User: What surface of the histidine kinase from Azospirillum doebereinerae does this 64-residue minibinder cover?

Target: MPQDDIAPASSANAFGIPSAADIRSLTEERKRLKAAEEARERALLDEEEKHRKDLFFSRKLTPEVVDRIMRRVRTAAENGQSELLLGHFPSAWCTDHGRKINVREDGWPDTLQGMAREFYEFWDANLKASGFHIAVEIISFPDGMPGEVGVTLSWSA

Starting binder: MSREEVIEEAQRIDRQFQRMVPFIQIKAGDLSPEEVQKQYRQAFEHYAKSMRELAEKVKREAAQ

The predicted pose of the binder on its target:
């Protein structure tokens, strides 16, 4: 059995003064609790990102998904918008970590993966000729580095 | 760069910034006010950097 982290204050001390070891134990316990809380929060965020990533790479662009997207587009247009952010994903999920998208280099569509690739191909085959435009671009820059890629569909002239 | 190309690039930089704003707003409900401020600061810093780079390119070409 380990000794408890906090020894009782000296019983002979009229002021009830704990030892330095007692005080040290309180500090170490707080540090341990804070570290445990931070670790739990990180683990929850990591698990959620893993789930999002699995869905992004495994799901297919089904007619049902397309229908939901087009209903969002219709609602946005009825509200007076000429474009809509359809989705976003970490630039790290591109094959080149978003480099070609960031510098607008030719061939950037080939760096798209998962649902982003499937939607881009759907747009190219089905929406482009009907007058829809797509923008695939970095839309956040944490610490000055490319963060999220946004996919925006527009229907302005 | 022609005058038209400069204008088009400035417009592209502006549109990119305009699209960062609604992305921040979508997340704002889950962020502290301090984190929202940080997101806007980073977006403005990227906008300023992009415009500075465009201006430097124009200045460099004019000096040829």
């Amino acid at each position: 059995m380990p000794q408890d982290d906090i020894a009782p204050a000296s019983s002979a001390n009229a002021f009830g003064i704990p030892s330095a070891a007692d005080i040290r134990s309180l500090t170490e316990e707080r540090k341990r609790l804070k570290a445990a809380e931070e670790a739990r929060e990180r683990a929850l965020l990591d698990e959620e990102e893993k789930h999002r990533k699995d869905l992004f790479f495994s799901r297919k662009l089904t007619p049902e998904v397309v229908d939901r997207i087009m209903r969002r587009v219709r609602t946005a247009a009825e509200n007076g918008q000429s474009e809509l952010l359809l989705g976003h994903f970490p630039s790290a999920w591109c094959t080149d970590h978003g480099r070609k998208i960031n510098v607008r280099e030719d061939g950037w569509p080939d760096t798209l993966q998962g649902m982003a690739r499937e939607f881009y191909e759907f747009w190219d085959a089905n929406l482009k000729a009907s007058g829809f435009h797509i923008a695939v671009e970095i839309i956040s820059f944490p610490d000055g580095m490319p963060g999220e890629v946004g996919v925006t569909l527009s229907w302005s002239a | 760069m022609s005058r038209e190309e400069v204008i088009e690039e400035a417009q592209r930089i502006d549109r990119q910034f305009q699209r960062m704003v609604p992305f921040i707003q979508i997340k704002a409900g889950d962020l502290s006010p301090e984190e929202v401020q940080k997101q806007y600061r980073q977006a403005f810093e990227h906008y300023a950097k992009s415009m500075r780079e465009l201006a430097e390119k124009v200045k460099r070409e004019a000096a040829q």

Advisor: It covers several strands and neighboring loops, where the target's nonpolar Ile139, Phe141 and Pro142 lie among charged residues such as Glu83, Arg104 and Glu137. The binder's first helix supplies most of the contacts, while its second meets the loop bearing Phe141. All structures and effects described here come from computational prediction, and none has been confirmed by experiment.

User: What happens with E8A and Q42E in the binder?

Advisor: Computed binding goes up, and this variant becomes the best design so far. In the second helix, Gln42 lay against the target's Pro142. Glu42 also reaches Phe141 and hydrogen bonds to the backbone of Asp143, despite their like charges, while the binder's Lys38 gains a salt bridge to Asp143. Position 8 makes no lasting contact either way. A closer hold on the loop may explain the gain, though neither mutation is tested alone.

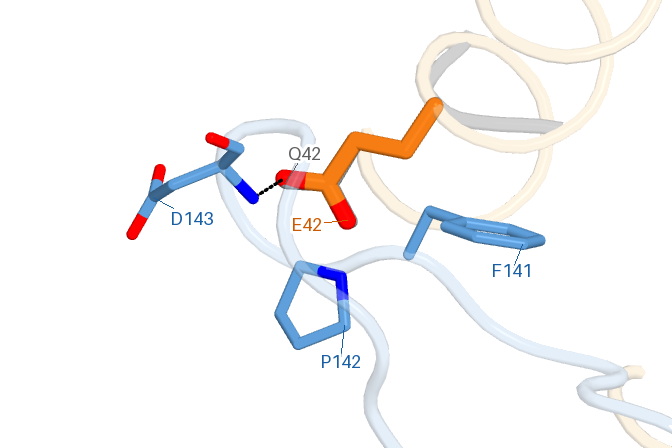
Q42E beside the target's Phe141, Pro142 and Asp143, with the old side chain gray, the new one orange and target residues blue. Dashes in these pictures mark polar contacts in a single prediction; only those that persist from model to model count as bonds in the text.

User: Building on that, what about M20A and D30G?

Advisor: The pair is predicted to be severely damaging. Met20, in the first helix, rests on the target's Ile139 and Phe141, whereas Asp30 has no regular partner on the target. The variant cannot be placed reliably, plausibly because alanine is too short to cover that nonpolar patch.

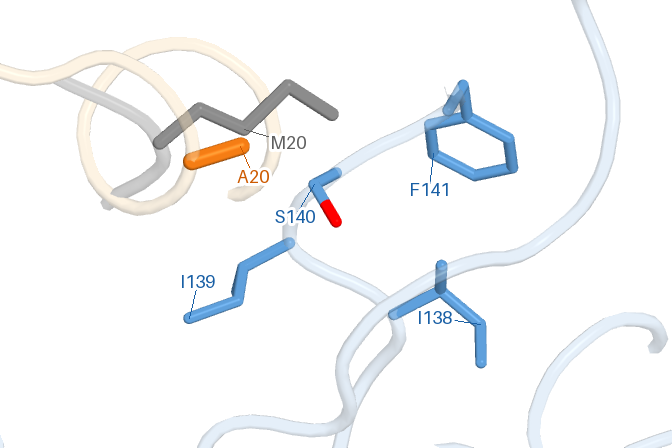
M20A overlaid on the earlier pose, with the target's Ile138, Ile139, Ser140 and Phe141.

User: And M20A with K49R?

Advisor: This is expected to be a weaker binder than the best design so far. Ala20 still touches the target's Ile139 but loses Phe141. Arg49, in the second helix, grazes the target's Gly144 where lysine had no persistent contact, apparently too little to compensate.

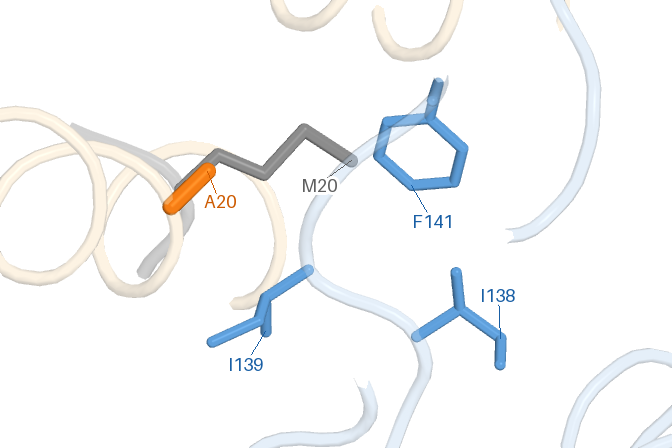
M20A with the target's Ile138, Ile139 and Phe141.

User: How does M20A fare alongside K27R?

Advisor: Computed binding goes down sharply. The binder's Lys27 has no stable target contact to lose, so the missing methionine contacts with Ile139 and Phe141 are the likelier reason that no dependable binding position emerges.

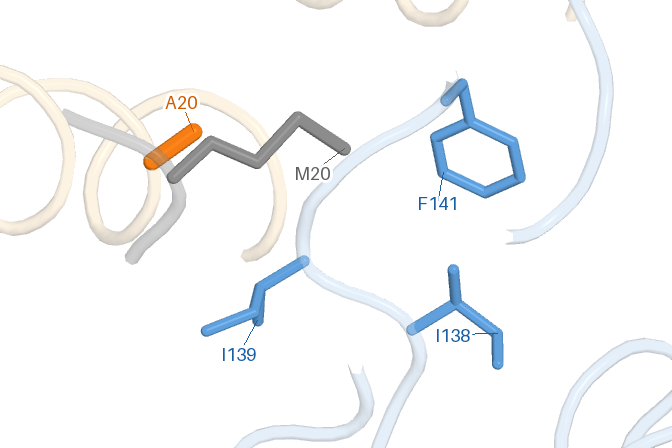
M20A on the earlier pose, near the target's Ile138, Ile139 and Phe141.

User: What do F23K and I26K do?

Advisor: They are predicted to be strongly deleterious. In the first helix, Phe23 nestles against the target's His88, Ile139, Ser140 and Glu148, and Ile26 brushes Leu85. With two lysines the binder's placement becomes uncertain, perhaps because a flexible, charged chain replaces a broad ring poorly and is costly to shield from water.

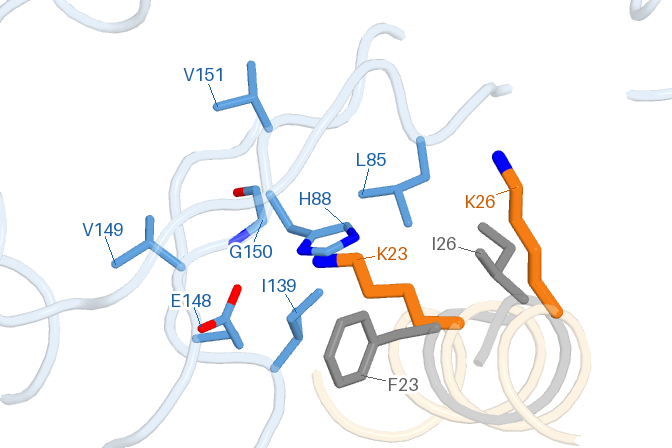
F23K and I26K on the earlier pose, with target residues including Leu85, His88, Ile139 and Glu148.

User: What about V6I with M20A?

Advisor: A much weaker binder is expected, with no trustworthy arrangement on the target. The binder's Val6 makes no sustained contact, so suspicion again falls on shortening Met20 and uncovering the target's Phe141.

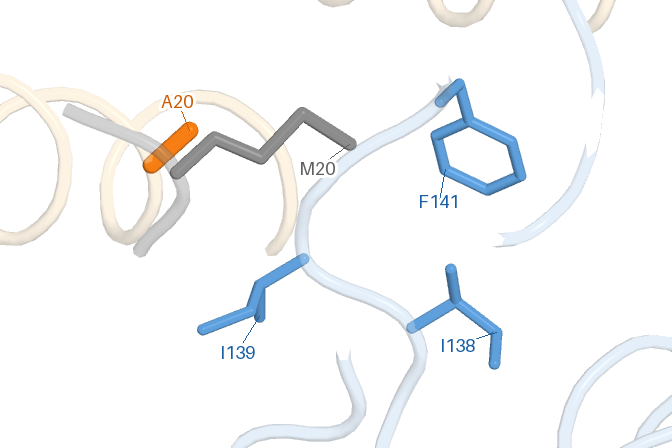
M20A superimposed on the earlier pose, beside the target's Ile138, Ile139 and Phe141.

User: How do F23Y and E42Q compare?

Advisor: Together they are predicted to be neutral, and they are not carried forward. Tyr23 keeps the same target partners as phenylalanine, suggesting room for a hydroxyl. Gln42 retains only the target's Pro142, and the binder's Lys38 loses its salt bridge to Asp143. Either the extra loop contacts of Glu42 matter less than they seemed to, or tyrosine offsets their loss.

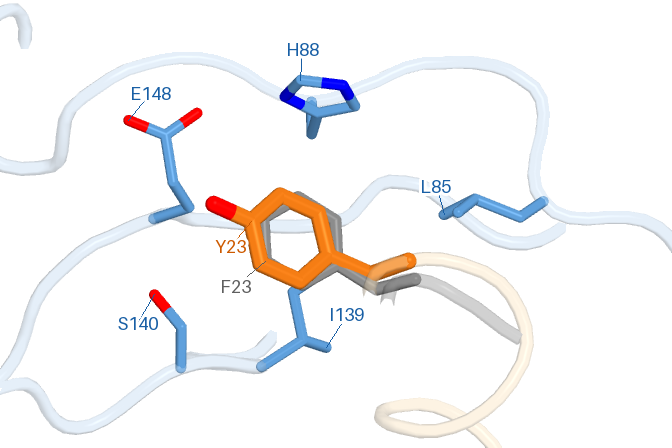
F23Y among the target's Leu85, His88, Ile139, Ser140 and Glu148.

User: What is the effect of M20D and H46W?

Advisor: Computed binding goes down steeply. Both Met20 and the second helix's His46 lean on the target's Phe141, and the variant has no clear docking position. Aspartate puts a charge against a nonpolar patch, while tryptophan may be too bulky; either could be responsible.

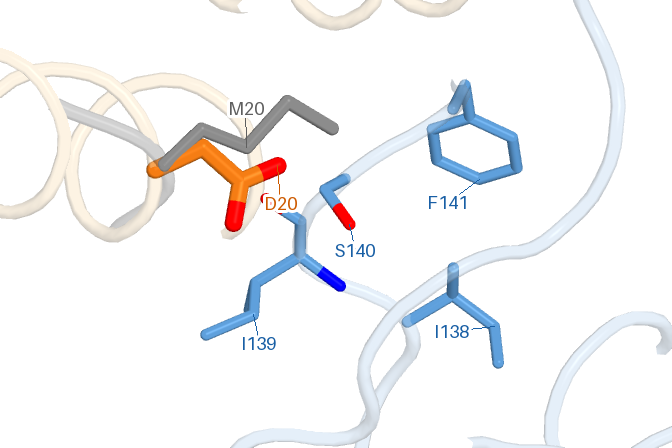
M20D on the earlier pose, facing the target's Ile138, Ile139, Ser140 and Phe141.

User: And I26R with H46S?

Advisor: This combination is predicted to be highly damaging, and the complex is too uncertain to read new contacts from. Serine probably cannot reach the target's Phe141 as the His46 ring does, and arginine brings a charge to where Ile26 skims the target's Leu85.

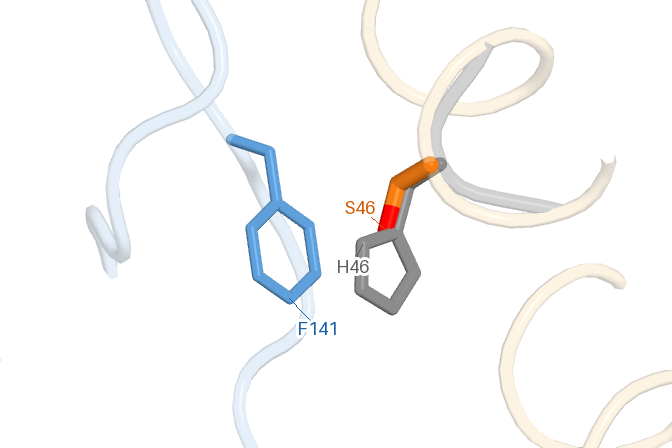
H46S overlaid on the earlier pose, next to the target's Phe141.

User: What follows from E9D and K38A?

Advisor: Computed binding goes down. Two salt bridges disappear, from the binder's Glu9 to the target's Arg104 and from Lys38 to the target's Asp143. Aspartate keeps the charge but is one carbon shorter, which seems to leave it out of reach, and alanine has no charge to offer. How the cost divides between them is unknown.

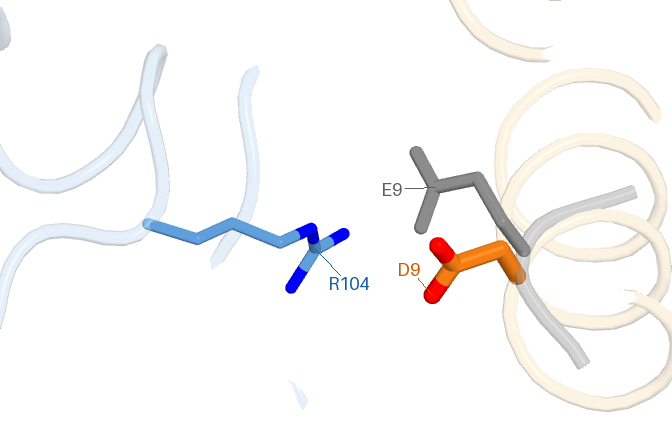
E9D with the target's Arg104.

User: What about F23G and K38S?

Advisor: The variant is expected to be a far weaker binder and finds no convincing position. Glycine removes the ring that lies against the target's His88 and Ile139, and may also loosen the first helix. Serine cannot form the salt bridge that Lys38 makes with the target's Asp143.

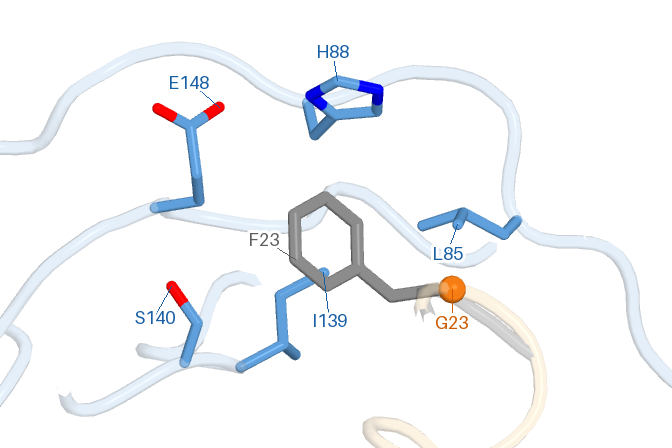
F23G on the earlier pose, with the target's Leu85, His88, Ile139, Ser140 and Glu148.

User: How do E9Q and Q16R, both in the first helix, turn out?

Advisor: They are predicted to be very deleterious. Uncharged Gln9 loses the salt bridge to the target's Arg104. Arg16 still lies against the target's Glu137, but lacks the hydrogen bond that Gln16 makes to the backbone of Ile138. No salt bridge to Glu137 appears in exchange, suggesting that geometry matters more here than opposite charge.

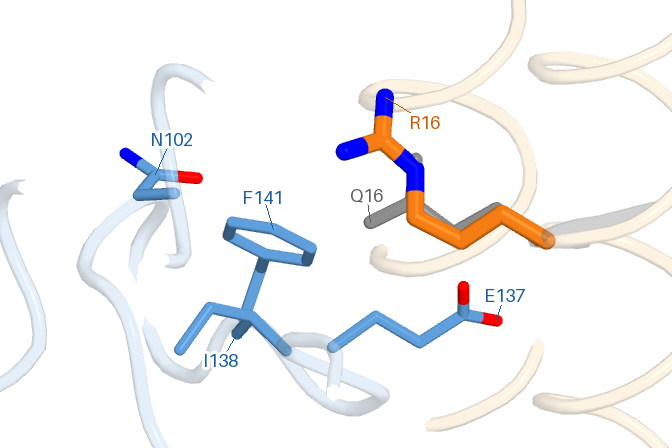
Q16R with the target's Asn102, Glu137, Ile138 and Phe141.

User: And M20A together with Y40R?

Advisor: Computed binding goes down a long way, leaving the binding mode unresolved. Trimming Met20 presumably weakens its hold on the target's Ile139 and Phe141. Tyr40, in the second helix, has no consistent target contact, so any effect of arginine there may be indirect.

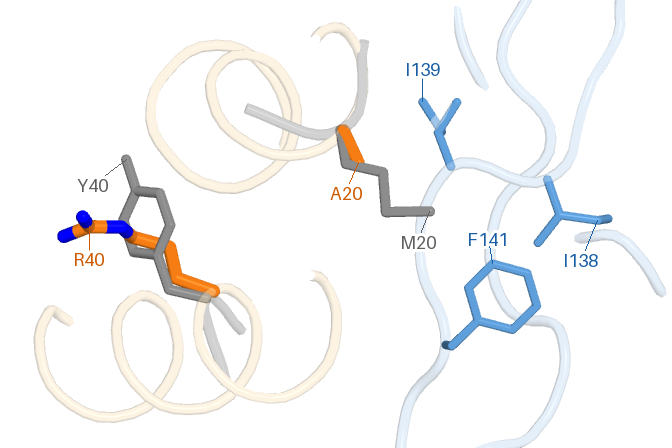
M20A and Y40R on the earlier pose, with the target's Ile138, Ile139 and Phe141.

User: What do R12D and H46Y bring?

Advisor: They are predicted to be severely damaging. The binder's Arg12 lies against the target's Arg104 despite their shared charge, so aspartate might look attractive, yet the variant has no reliable placement. The long arginine may provide useful packing, or tyrosine may fit the target's Phe141 less well than His46 does.

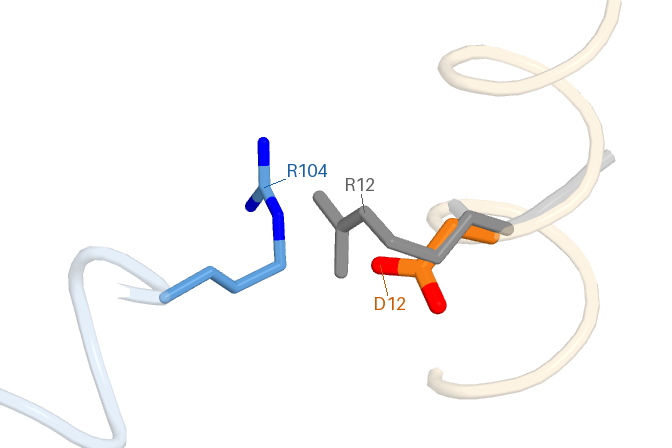
R12D superimposed on the earlier pose, beside the target's Arg104.

User: What about E9Q with R12K?

Advisor: A weaker binder is expected. Lys12 keeps the packing against the target's Arg104 without the close approach of like charges, but Gln9 gives up its salt bridge to that residue. The lost bridge is the likelier cause, in line with the other variants at position 9.

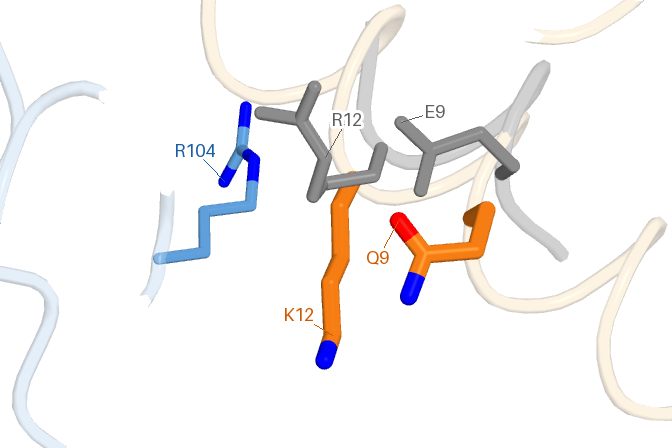
R12K and E9Q around the target's Arg104.

User: What happens with P22K and Q25D?

Advisor: The pair is predicted to be beneficial, and this variant becomes the best design so far. Lys22 lightly touches the target's Gln81, where proline had no lasting contact, and position 25 has none before or after. The contacts explain little of the gain. Replacing proline, which interrupts helical hydrogen bonding, might steady the first helix.

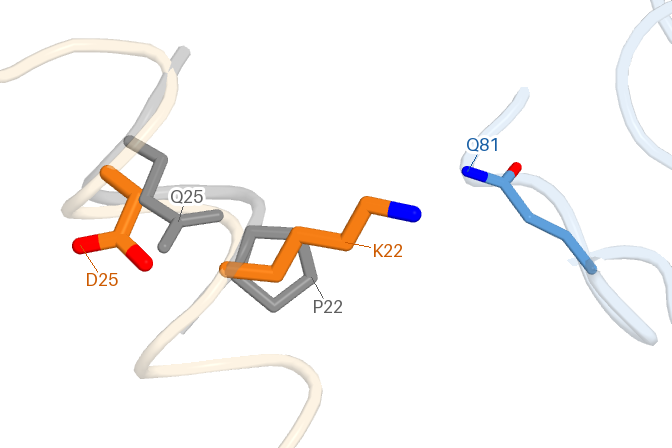
P22K and Q25D with the target's Gln81.

User: On that design, what do R19M and F23Y do?

Advisor: Computed binding goes down. In the first helix, Arg19 forms salt bridges with the target's Glu83 and Glu137, whereas methionine merely rests against Glu83 and Thr152. Tyr23 preserves the ring's contacts and appeared tolerated earlier, so the lost charge pairing is the more probable cause.

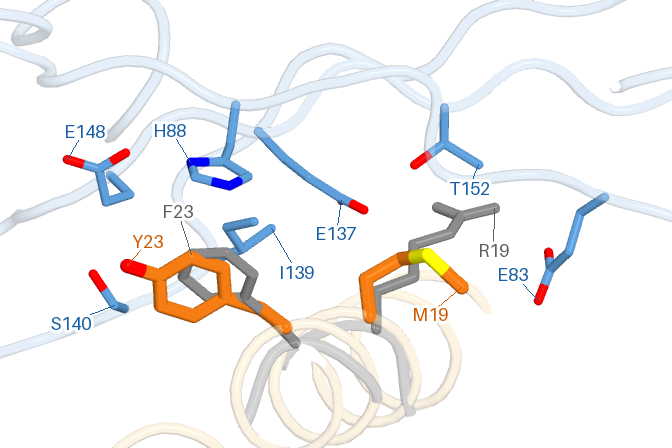
F23Y and R19M with target residues including Glu83, His88, Glu137, Ile139 and Thr152.

User: And F23A with I26Q?

Advisor: This is expected to be a much weaker binder, with no well-defined position on the target. Alanine probably leaves bare the surface around the target's His88 and Ile139, while glutamine puts a polar group where Ile26 just reaches the target's Leu85.

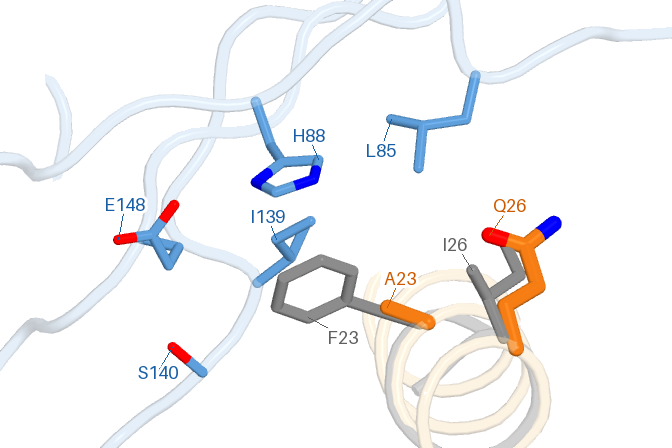
F23A and I26Q on the earlier pose, with the target's Leu85, His88, Ile139, Ser140 and Glu148.

User: Which design comes out best overall?

Advisor: The one carrying E8A, P22K, Q25D and Q42E. It is expected to be a far stronger binder than the starting design, and its interface is modelled with confidence.

Final binder: MSREEVIAEAQRIDRQFQRMVKFIDIKAGDLSPEEVQKQYREAFEHYAKSMRELAEKVKREAAQ

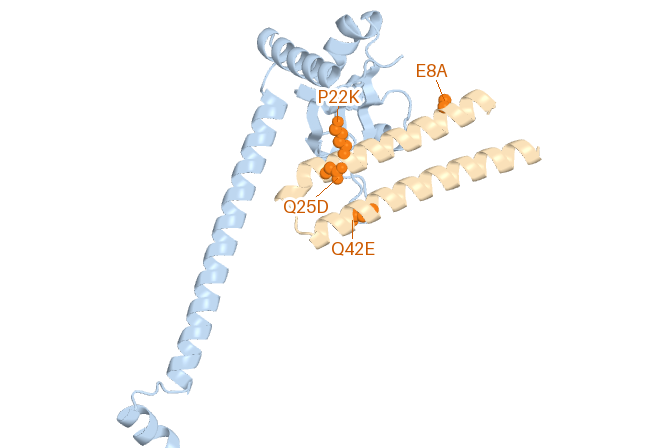
The whole final complex, with the target pale blue, the binder pale orange and side chains that differ from the start as orange spheres.

User: What does this target want from a binder?

Advisor: The predictions favor a closely packed, largely nonpolar center. That means a long hydrophobic side chain like Met20 over the target's Ile139 and Phe141, an aromatic ring at binder position 23 against His88 and its neighbors, and His46 beside Phe141.

Around that center, they favor polar side chains with the right charge and reach: Glu9 for the target's Arg104, Gln16 for the backbone of Ile138, and Arg19 for Glu83 and Glu137. The binder's Glu42 and Lys38 engage the target's Asp143, though their value is less certain, and Lys22 with Asp25 is favored despite little direct contact.

Because the mutations come in pairs, these individual roles remain inferences. The predictions argue against shrinking or charging binder positions 20 and 23, shortening or neutralizing Glu9, and removing the charge of Arg19, and they suggest caution in replacing Gln16 or His46.